# Antibody Fv design against a Xylella fastidiosa ATPase

The target is an ATPase from Xylella fastidiosa, possibly a single domain of it: MDELTGLKADLAQIVRLALAEQAEDVHLFAARLVRKYRGTEPELAEQVALLLRASPHRAGALLRR

Starting Fv, with the heavy and light chains each numbered sequentially: VH: QVQLQQSGPELVKPGASVKMSCKASGYTSSSYAIGWVKQRTGQGLEWIGEILPYIGYAYYNEKFKDKATLTADKSSNTAYMQLSSLTSEDSAVYFCAREPLEEPDGMDYWGQGTTVTVSS VL: DIELTQSPASLSASVGETVTITCRASGNVKIYFAWYQQKQGKSPQLLVYKASNLADGVPSRFSGSGSGTQYSLKINSLQPEDFGSYYCQHNYGGDLLTFGGGTKLEIK

Structure prediction before any mutation:
């Protein structure tokens, strides 16, 4: 997967999920993207991780550990 | 009480396809990916890919992109892997395992494995 | 694209000995690193996550360490139930989680 192509595809998917009002899915997909991008886009990954940590969303179960 | 129950062993002919299952229970499946791992007899572990079962997105090791297809059924909490165009190299035990999404704890719970034997 | 080189491939040791298994990554995986134990005929089990945290139920004689490109699993005072295979894994970045080649720990 080309990272530039991958990032563009990932952005489109976030928008798709948000327009479908799938907030839990947006949270989960974004959590996966933190792992995907923490090596090549560390500042982006950190900003996304901070947003997820601050979210009151039901996917808060992802914070157990 | 977390369990990943895999489907039974498969004996198949070269060129065929096989579809195996991994049924999850004892946890909220929307918080985890399901990873798939290949192990040939006497060999190490190879990560095939993972699926986010709640949204249906799958990610593959490039080596397995043309071999494996990952799907999931949210209503039954079951993940599936189909292997196509089977050869003797595909004879292995295939494991599923749970992968946390936000706080990566590694693959913390594993299924018992599905043995695939490809023979004529 | 990060490869893991695990060593040794096999190791013989006696009950009561201390052994160390190492894993070198071809790139910096920071602490996103795990270790698994697999007993013969069984599924793998998570031992260590984030380089140094013991998974639930893992005895304290196991310890993980490392950072960057070099990681180790140490087993103090080997017990009979510790013999089996051990695998390292990184879960740093990208769409790929890679295992090391494994270490078979056998009774001497």
């Amino acid at each position: 997967m080309d990272e530039l192509t991958g990032l563009k595809a990932d952005l489109a998917q976030i928008v798709r999920l948000a327009l479908a009002e799938q907030a839990e899915d947006v949270h989960l997909f974004a959590a996966r993207l933190v792992r995907k991008y923490r090596g090549t886009e560390p500042e982006l990954a950190e900003q996304v991780a901070l947003l997820l940590r601050a979210s009151p969303h039901r996917a808060g179960a992802l914070l157990r550990r | 009480q977390v369990q990943l129950q895999q489907s039974g062993p498969e004996l198949v002919k070269p060129g065929a396809s096989v579809k195996m299952s991994c049924k999850a229970s004892g946890y909220t499946s929307s918080s985890y990916a399901i990873g798939w791992v290949k192990q040939r007899t006497g060999q190490g572990l190879e990560w095939i890919g993972e699926i986010l079962p709640y949204i249906g997105y799958a990610y593959y090791n490039e080596k397995f992109k043309d071999k494996a297809t990952l799907t999931a059924d949210k209503s039954s909490n079951t993940a599936y892997m189909q292997l196509s165009s089977l050869t003797s190299e595909d004879s292995a035990v295939y494991f599923c395992a749970r992968e946390p999404l936000e706080e990566p704890d590694g693959m913390d719970y594993w299924g018992q494995g599905t043995t695939v034997t490809v023979s004529s | 694209d990060i490869e893991l080189t695990q060593s040794p491939a096999s190791l013989s040791a006696s009950v009561g000995e201390t052994v160390t298994i190492t894993c070198r990554a071809s790139g910096n995986v920071k602490i996103y690193f795990a270790w698994y134990q697999q007993k013969q005929g069984k599924s793998p089990q998570l031992l260590v996550y984030k380089a140094s945290n013991l998974a639930d139920g893992v005895p304290s004689r196991f310890s993980g360490s490392g950072s960057g490109t070099q990681y180790s699993l140490k087993i103090n005072s080997l017990q009979p139930e510790d013999f089996g295979s051990y695998y390292c894994q990184h879960n740093y970045g990208g769409d790929l989680l890679t295992f090391g080649g494994g270490t078979k720990l056998e009774i001497k």

All structures and binding effects here are model predictions, and experiments might show something different.

## 1. Heavy E102M

Heavy E102 sits in CDR-H3. The starting design has no reliable pose, so its contacts are unknown. By the model's reckoning, the E102M mutant is a stronger binder, and it becomes the incumbent.

M102 rests against target A31, V34, A49 and L52, and its backbone hydrogen-bonds to target R38. This nonpolar patch probably suits a flexible, hydrophobic methionine better than a charged glutamate.

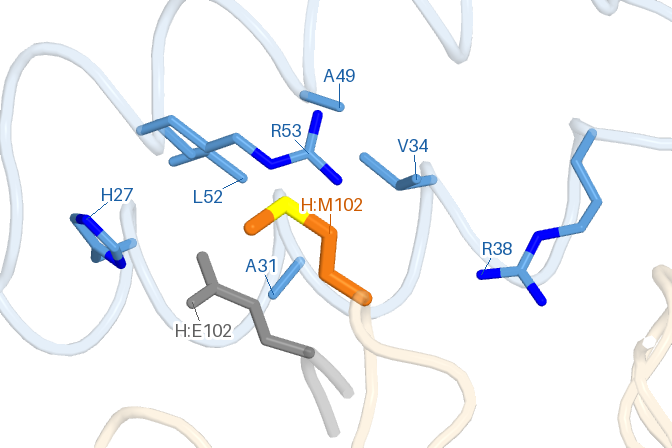
Heavy E102M near target A31, V34, R38, A49 and L52, with the old side chain gray, the new one orange and target residues blue. Only one of the repeated predictions is pictured each time, with dashes for its possible hydrogen bonds; a bond that most other predictions lack is treated as absent in the text.

## 2. Light G93D

Light G93, in CDR-L3, only grazes target R35, K36 and R38. The mutant is predicted to underperform the incumbent and is dropped.

No dependable pose emerges, despite the positive charges nearby. The loop may need glycine's small size or backbone freedom.

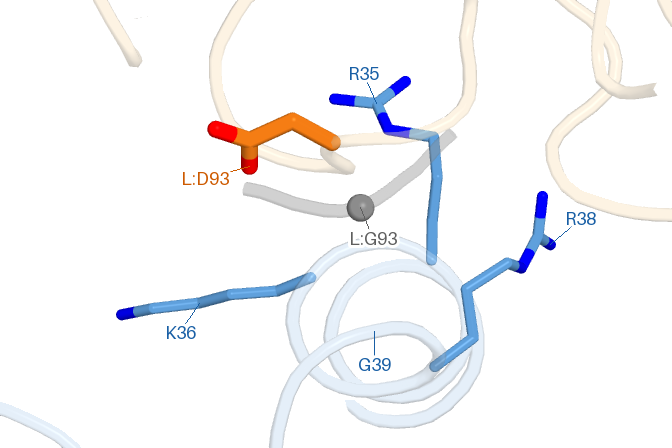
Light G93D laid onto the earlier pose, beside target R35, K36, R38 and G39.

## 3. Heavy E99D

Heavy E99, in CDR-H3, makes marginal contact with target R35. With E99D, the binder is expected to bind far more readily, and this mutant takes over as incumbent.

The pose shifts, and both D99 and heavy D105 form salt bridges with R35. Light N91 also packs against R35, and light Y92 hydrogen-bonds to the target G39 backbone. Some contacts go, including the light D95 salt bridge to target R32. The charge is unchanged, so the shorter side chain probably places its carboxylate better.

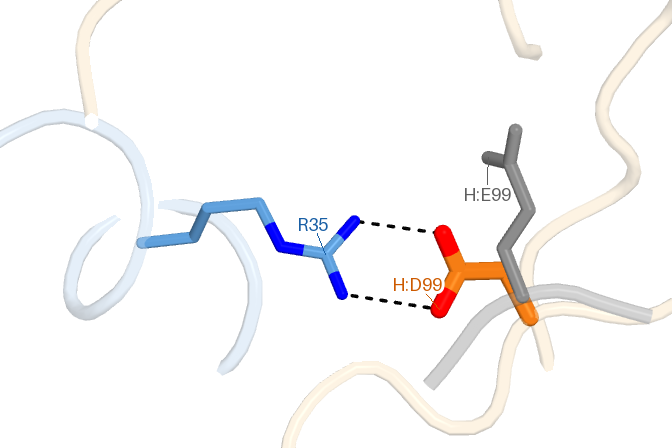
Heavy E99D with target R35.

## 4. Heavy S31A + D99Y

Heavy S31, in CDR-H1, brushes target L28, while heavy D99 holds its salt bridge to target R35. Predicted affinity falls sharply, and the incumbent stays.

In a shifted pose, A31 skims target L62 and Y99 lies against R35 with no charge to pair with it. Heavy L52 loses target L28 and F29, and heavy L101 loses target R32. The missing salt bridge is a plausible cause, though neither mutation is tested alone.

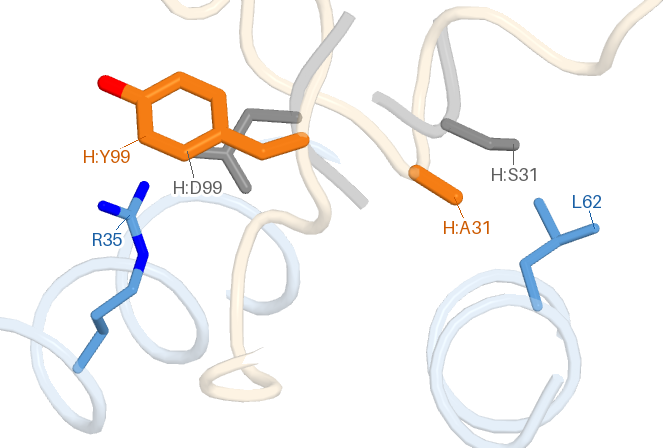
Heavy S31A + D99Y with target R35 and L62, the old binder laid onto the new pose.

## 5. Light Y32W

Light Y32, in CDR-L1, packs against target R38. The model rates the mutant about as good a binder as the incumbent, so tyrosine is retained.

W32 covers the same arginine, and heavy I55 picks up contact with target L28. Either aromatic ring seems adequate against R38, with no clear reward for the larger one.

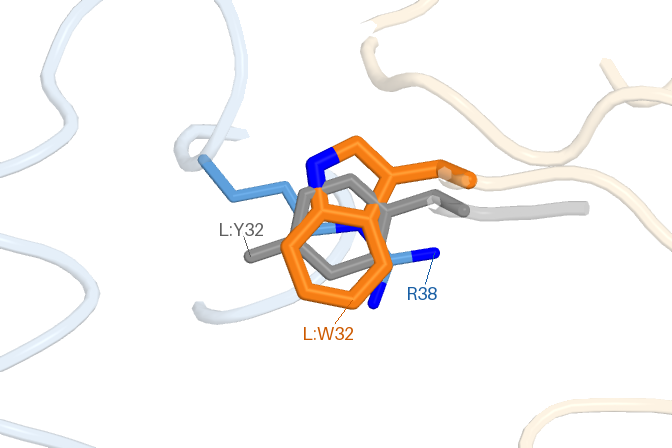
Light Y32W with target R38.

## 6. Heavy L52I

Heavy L52, in CDR-H2, nestles against target L28, F29 and R32. Set against the incumbent, the mutant is predicted to do worse and is not kept.

I52 touches the same three residues, so the contacts do not explain the loss. Branching closer to the backbone may fit this helix surface less well.

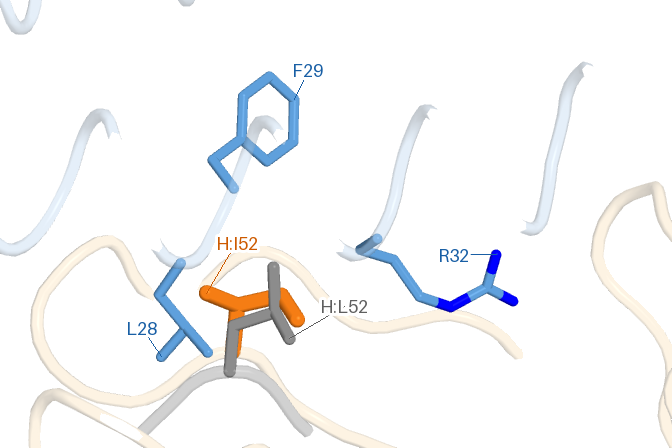
Heavy L52I with target L28, F29 and R32.

## 7. Heavy D105S

Heavy D105, in CDR-H3, forms salt bridges with target R35 and R38. With D105S, the binder is expected to bind less readily, so aspartate stays.

S105 makes no lasting target contact. CDR-L3 gains some contacts around the two arginines, but light N91 loses its packing on R35 and a hydrogen bond to R38. A neutral serine probably cannot replace an acid that engages both charges.

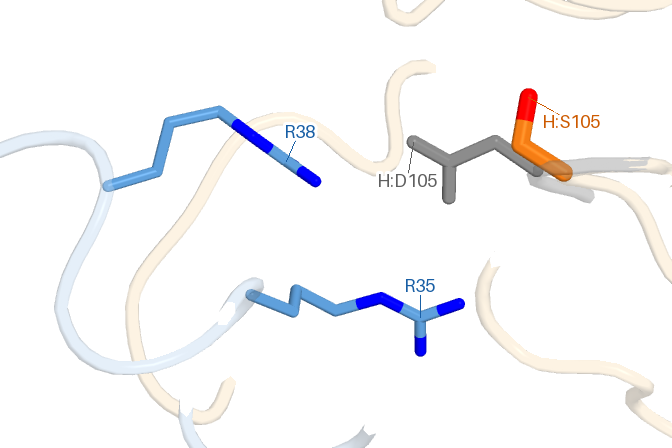
Heavy D105S with target R35 and R38.

## 8. Light G94K

Light G94, in CDR-L3, uses its backbone to hydrogen-bond with target R32 and with the backbone of target K36. Predicted affinity goes down, and the mutation is discarded.

K94 leans on K36 but makes neither bond. Light Y92 loses its hydrogen bonds to target R38 and G39, although light D95 regains a salt bridge to R32. Lysine may disturb the loop's shape while adding positive charge beside an already basic surface.

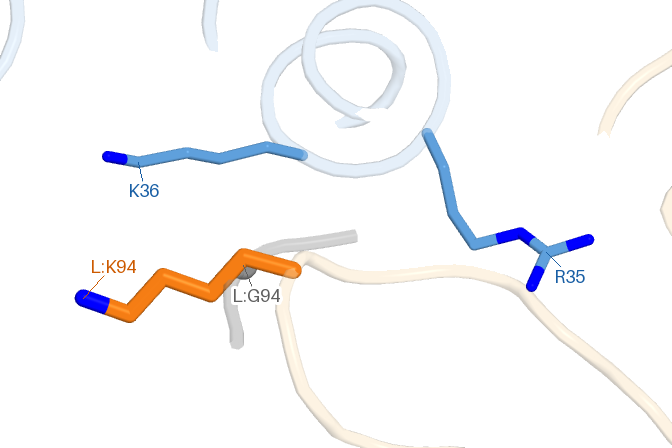
Light G94K with target R35 and K36.

## 9. Heavy Y32F + D105Q

Heavy Y32, in CDR-H1, lies at the edge of contact with target L28, and heavy D105 pairs with target R35 and R38. By the model's reckoning, this mutant is a weaker binder than the incumbent, which stands.

F32 remains just as peripheral. Q105 only grazes R38, and light N91 loses the same contacts as with D105S. That resemblance points toward the lost charge, but a cost from Y32F cannot be excluded.

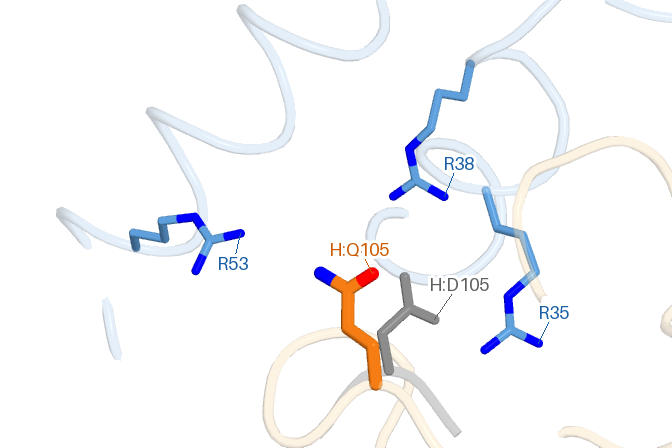
Heavy D105Q with target R35, R38 and R53.

## 10. Heavy L52I + M102E

Heavy L52 contacts target L28, F29 and R32. In the incumbent, heavy M102 lies against target A31, A49, L52 and R53. The pair is predicted to underperform by a wide margin and is set aside.

The pose moves, leaving I52 with only R32 and E102 with no stable partner. Light G94 and D95 lose their backbone hydrogen bonds to R32. L52I alone costs less, so restoring glutamate probably adds to the damage by vacating the nonpolar patch.

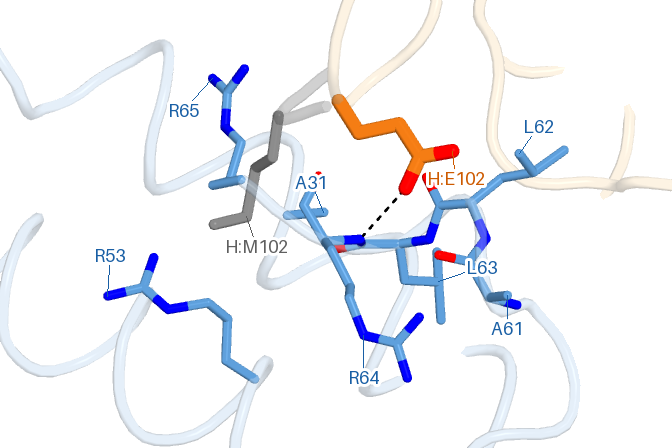
Heavy M102E with target A31, R53 and the stretch from A61 to R65.

## 11. Heavy S31G

Heavy S31 has only a glancing contact with target L28. With S31G, the binder is expected to bind less readily, and serine is kept.

G31 makes the same faint contact, so the interface offers no clear explanation. Glycine may loosen CDR-H1.

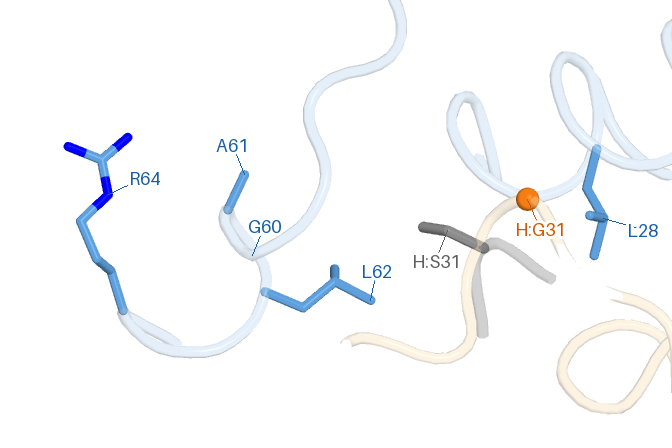
Heavy S31G with target L28, G60, A61, L62 and R64.

## 12. Heavy L101M + D105G

Heavy L101, in CDR-H3, packs against target A31 and R32, while heavy D105 bridges target R35 and R38. Predicted affinity drops steeply, leaving the incumbent in place.

M101 keeps both contacts and adds target L28 and a backbone hydrogen bond to R35. Heavy E103 gains a salt bridge to target R53. However, G105 has no persistent contact, and light N91 loses its hold on R35 and R38. The new contacts probably cannot offset losing the acid, though L101M is never assessed alone.

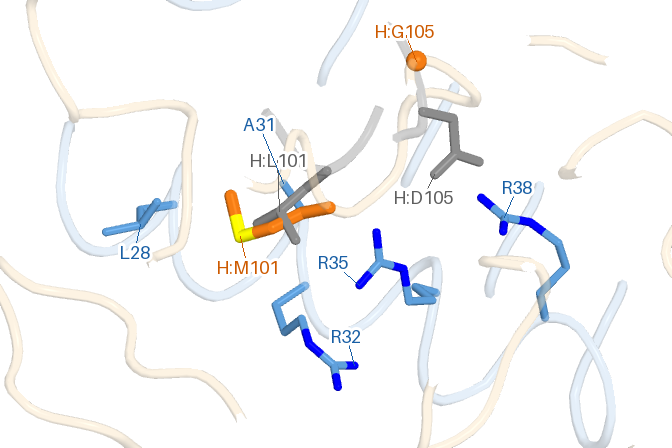
Heavy L101M + D105G with target L28, A31, R32, R35 and R38.

## 13. Heavy L52V

Heavy L52 spans target L28, F29 and R32. The model makes the L52V mutant a much weaker binder than the incumbent, so leucine remains.

V52 keeps L28 and R32 but no longer reaches F29. Light N91 also loses its packing on target R35, and light D95 its backbone bond to R32. Valine branches like isoleucine and is a carbon smaller, which suggests that both shape and reach matter here.

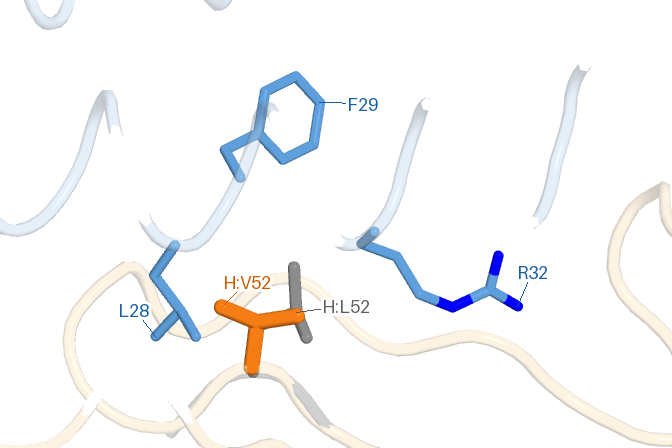
Heavy L52V with target L28, F29 and R32.

## 14. Heavy Y54S + G106A

Heavy Y54, in CDR-H2, makes slight contact with target D25, as does heavy G106, in CDR-H3, with target R35. The mutant is predicted to outperform the incumbent, and both mutations are carried forward.

S54 hydrogen-bonds to D25, while A106 has no consistent target contact. Heavy M102 regains target V34, and light Y92 loses its hydrogen bond to target G39. Serine may position its hydroxyl better than the bulky tyrosine, and alanine may stiffen CDR-H3, but their contributions cannot be separated.

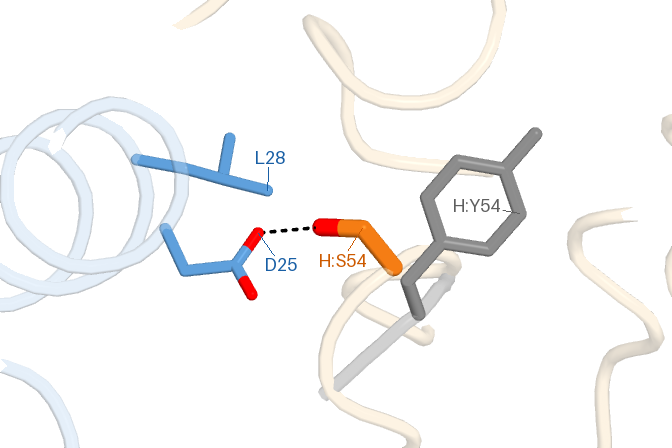
Heavy Y54S with target D25 and L28.

## 15. Heavy S30D

Heavy S30, in CDR-H1, lightly touches target E24 and L28. With S30D, the binder is expected to bind about as before, and the incumbent is unchanged.

D30 finds no regular partner. Heavy I55 gains contact with L28, while heavy E50 loses its packing against target R32. The position seems too peripheral for the added charge to matter much.

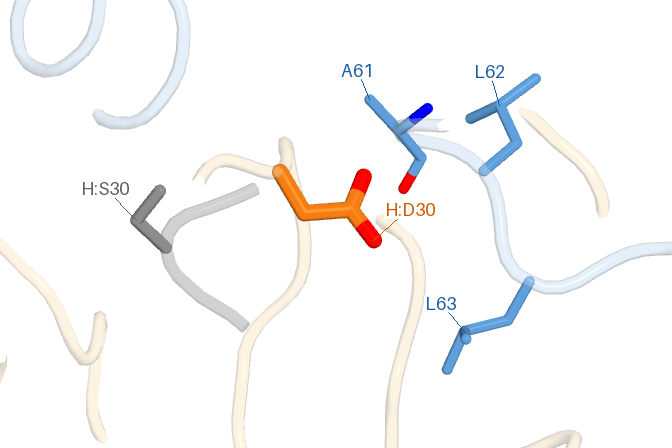
Heavy S30D near target A61, L62 and L63, the old binder laid onto the new pose.

## What this target wants from a binder

The best design is mutant 14, carrying heavy E99D + E102M + Y54S + G106A. It has a confidently modelled interface and is predicted to bind far better than the start.

Final sequence: VH: QVQLQQSGPELVKPGASVKMSCKASGYTSSSYAIGWVKQRTGQGLEWIGEILPSIGYAYYNEKFKDKATLTADKSSNTAYMQLSSLTSEDSAVYFCARDPLMEPDAMDYWGQGTTVTVSS VL: DIELTQSPASLSASVGETVTITCRASGNVKIYFAWYQQKQGKSPQLLVYKASNLADGVPSRFSGSGSGTQYSLKINSLQPEDFGSYYCQHNYGGDLLTFGGGTKLEIK

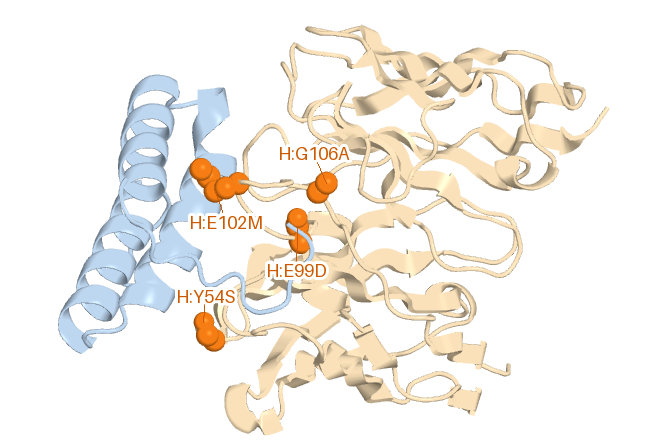
The final complex, with the target pale blue, the binder pale orange and side chains that differ from the start as orange spheres.

The predictions favor well-placed acids against the target's basic helix. Heavy D99 pairs with target R35, heavy D105 with R35 and R38, heavy E50 with R32 and R35, and light D95 with K36. Aspartate does much better than glutamate at heavy 99, and every mutant lacking D105 fares worse.

They also favor fitted hydrophobic side chains: methionine at heavy 102 for target A31, V34, A49 and L52, and leucine at heavy 52 for target L28, F29 and R32. Heavy I55, Y57, Y59 and L101 extend this packing. Light 32 accepts tyrosine or tryptophan against target R38, and serine at heavy 54, tested only alongside G106A, offers a hydrogen bond to target D25.

CDR-L3 supplies hydrogen bonds to target R32, K36 and R38, largely through its backbone, and the predictions favor keeping its glycines at 93 and 94. They argue against charged replacements there, glutamate at heavy 102, isoleucine or valine at heavy 52, glycine at heavy 31, and giving up the CDR-H3 salt bridges for extra packing.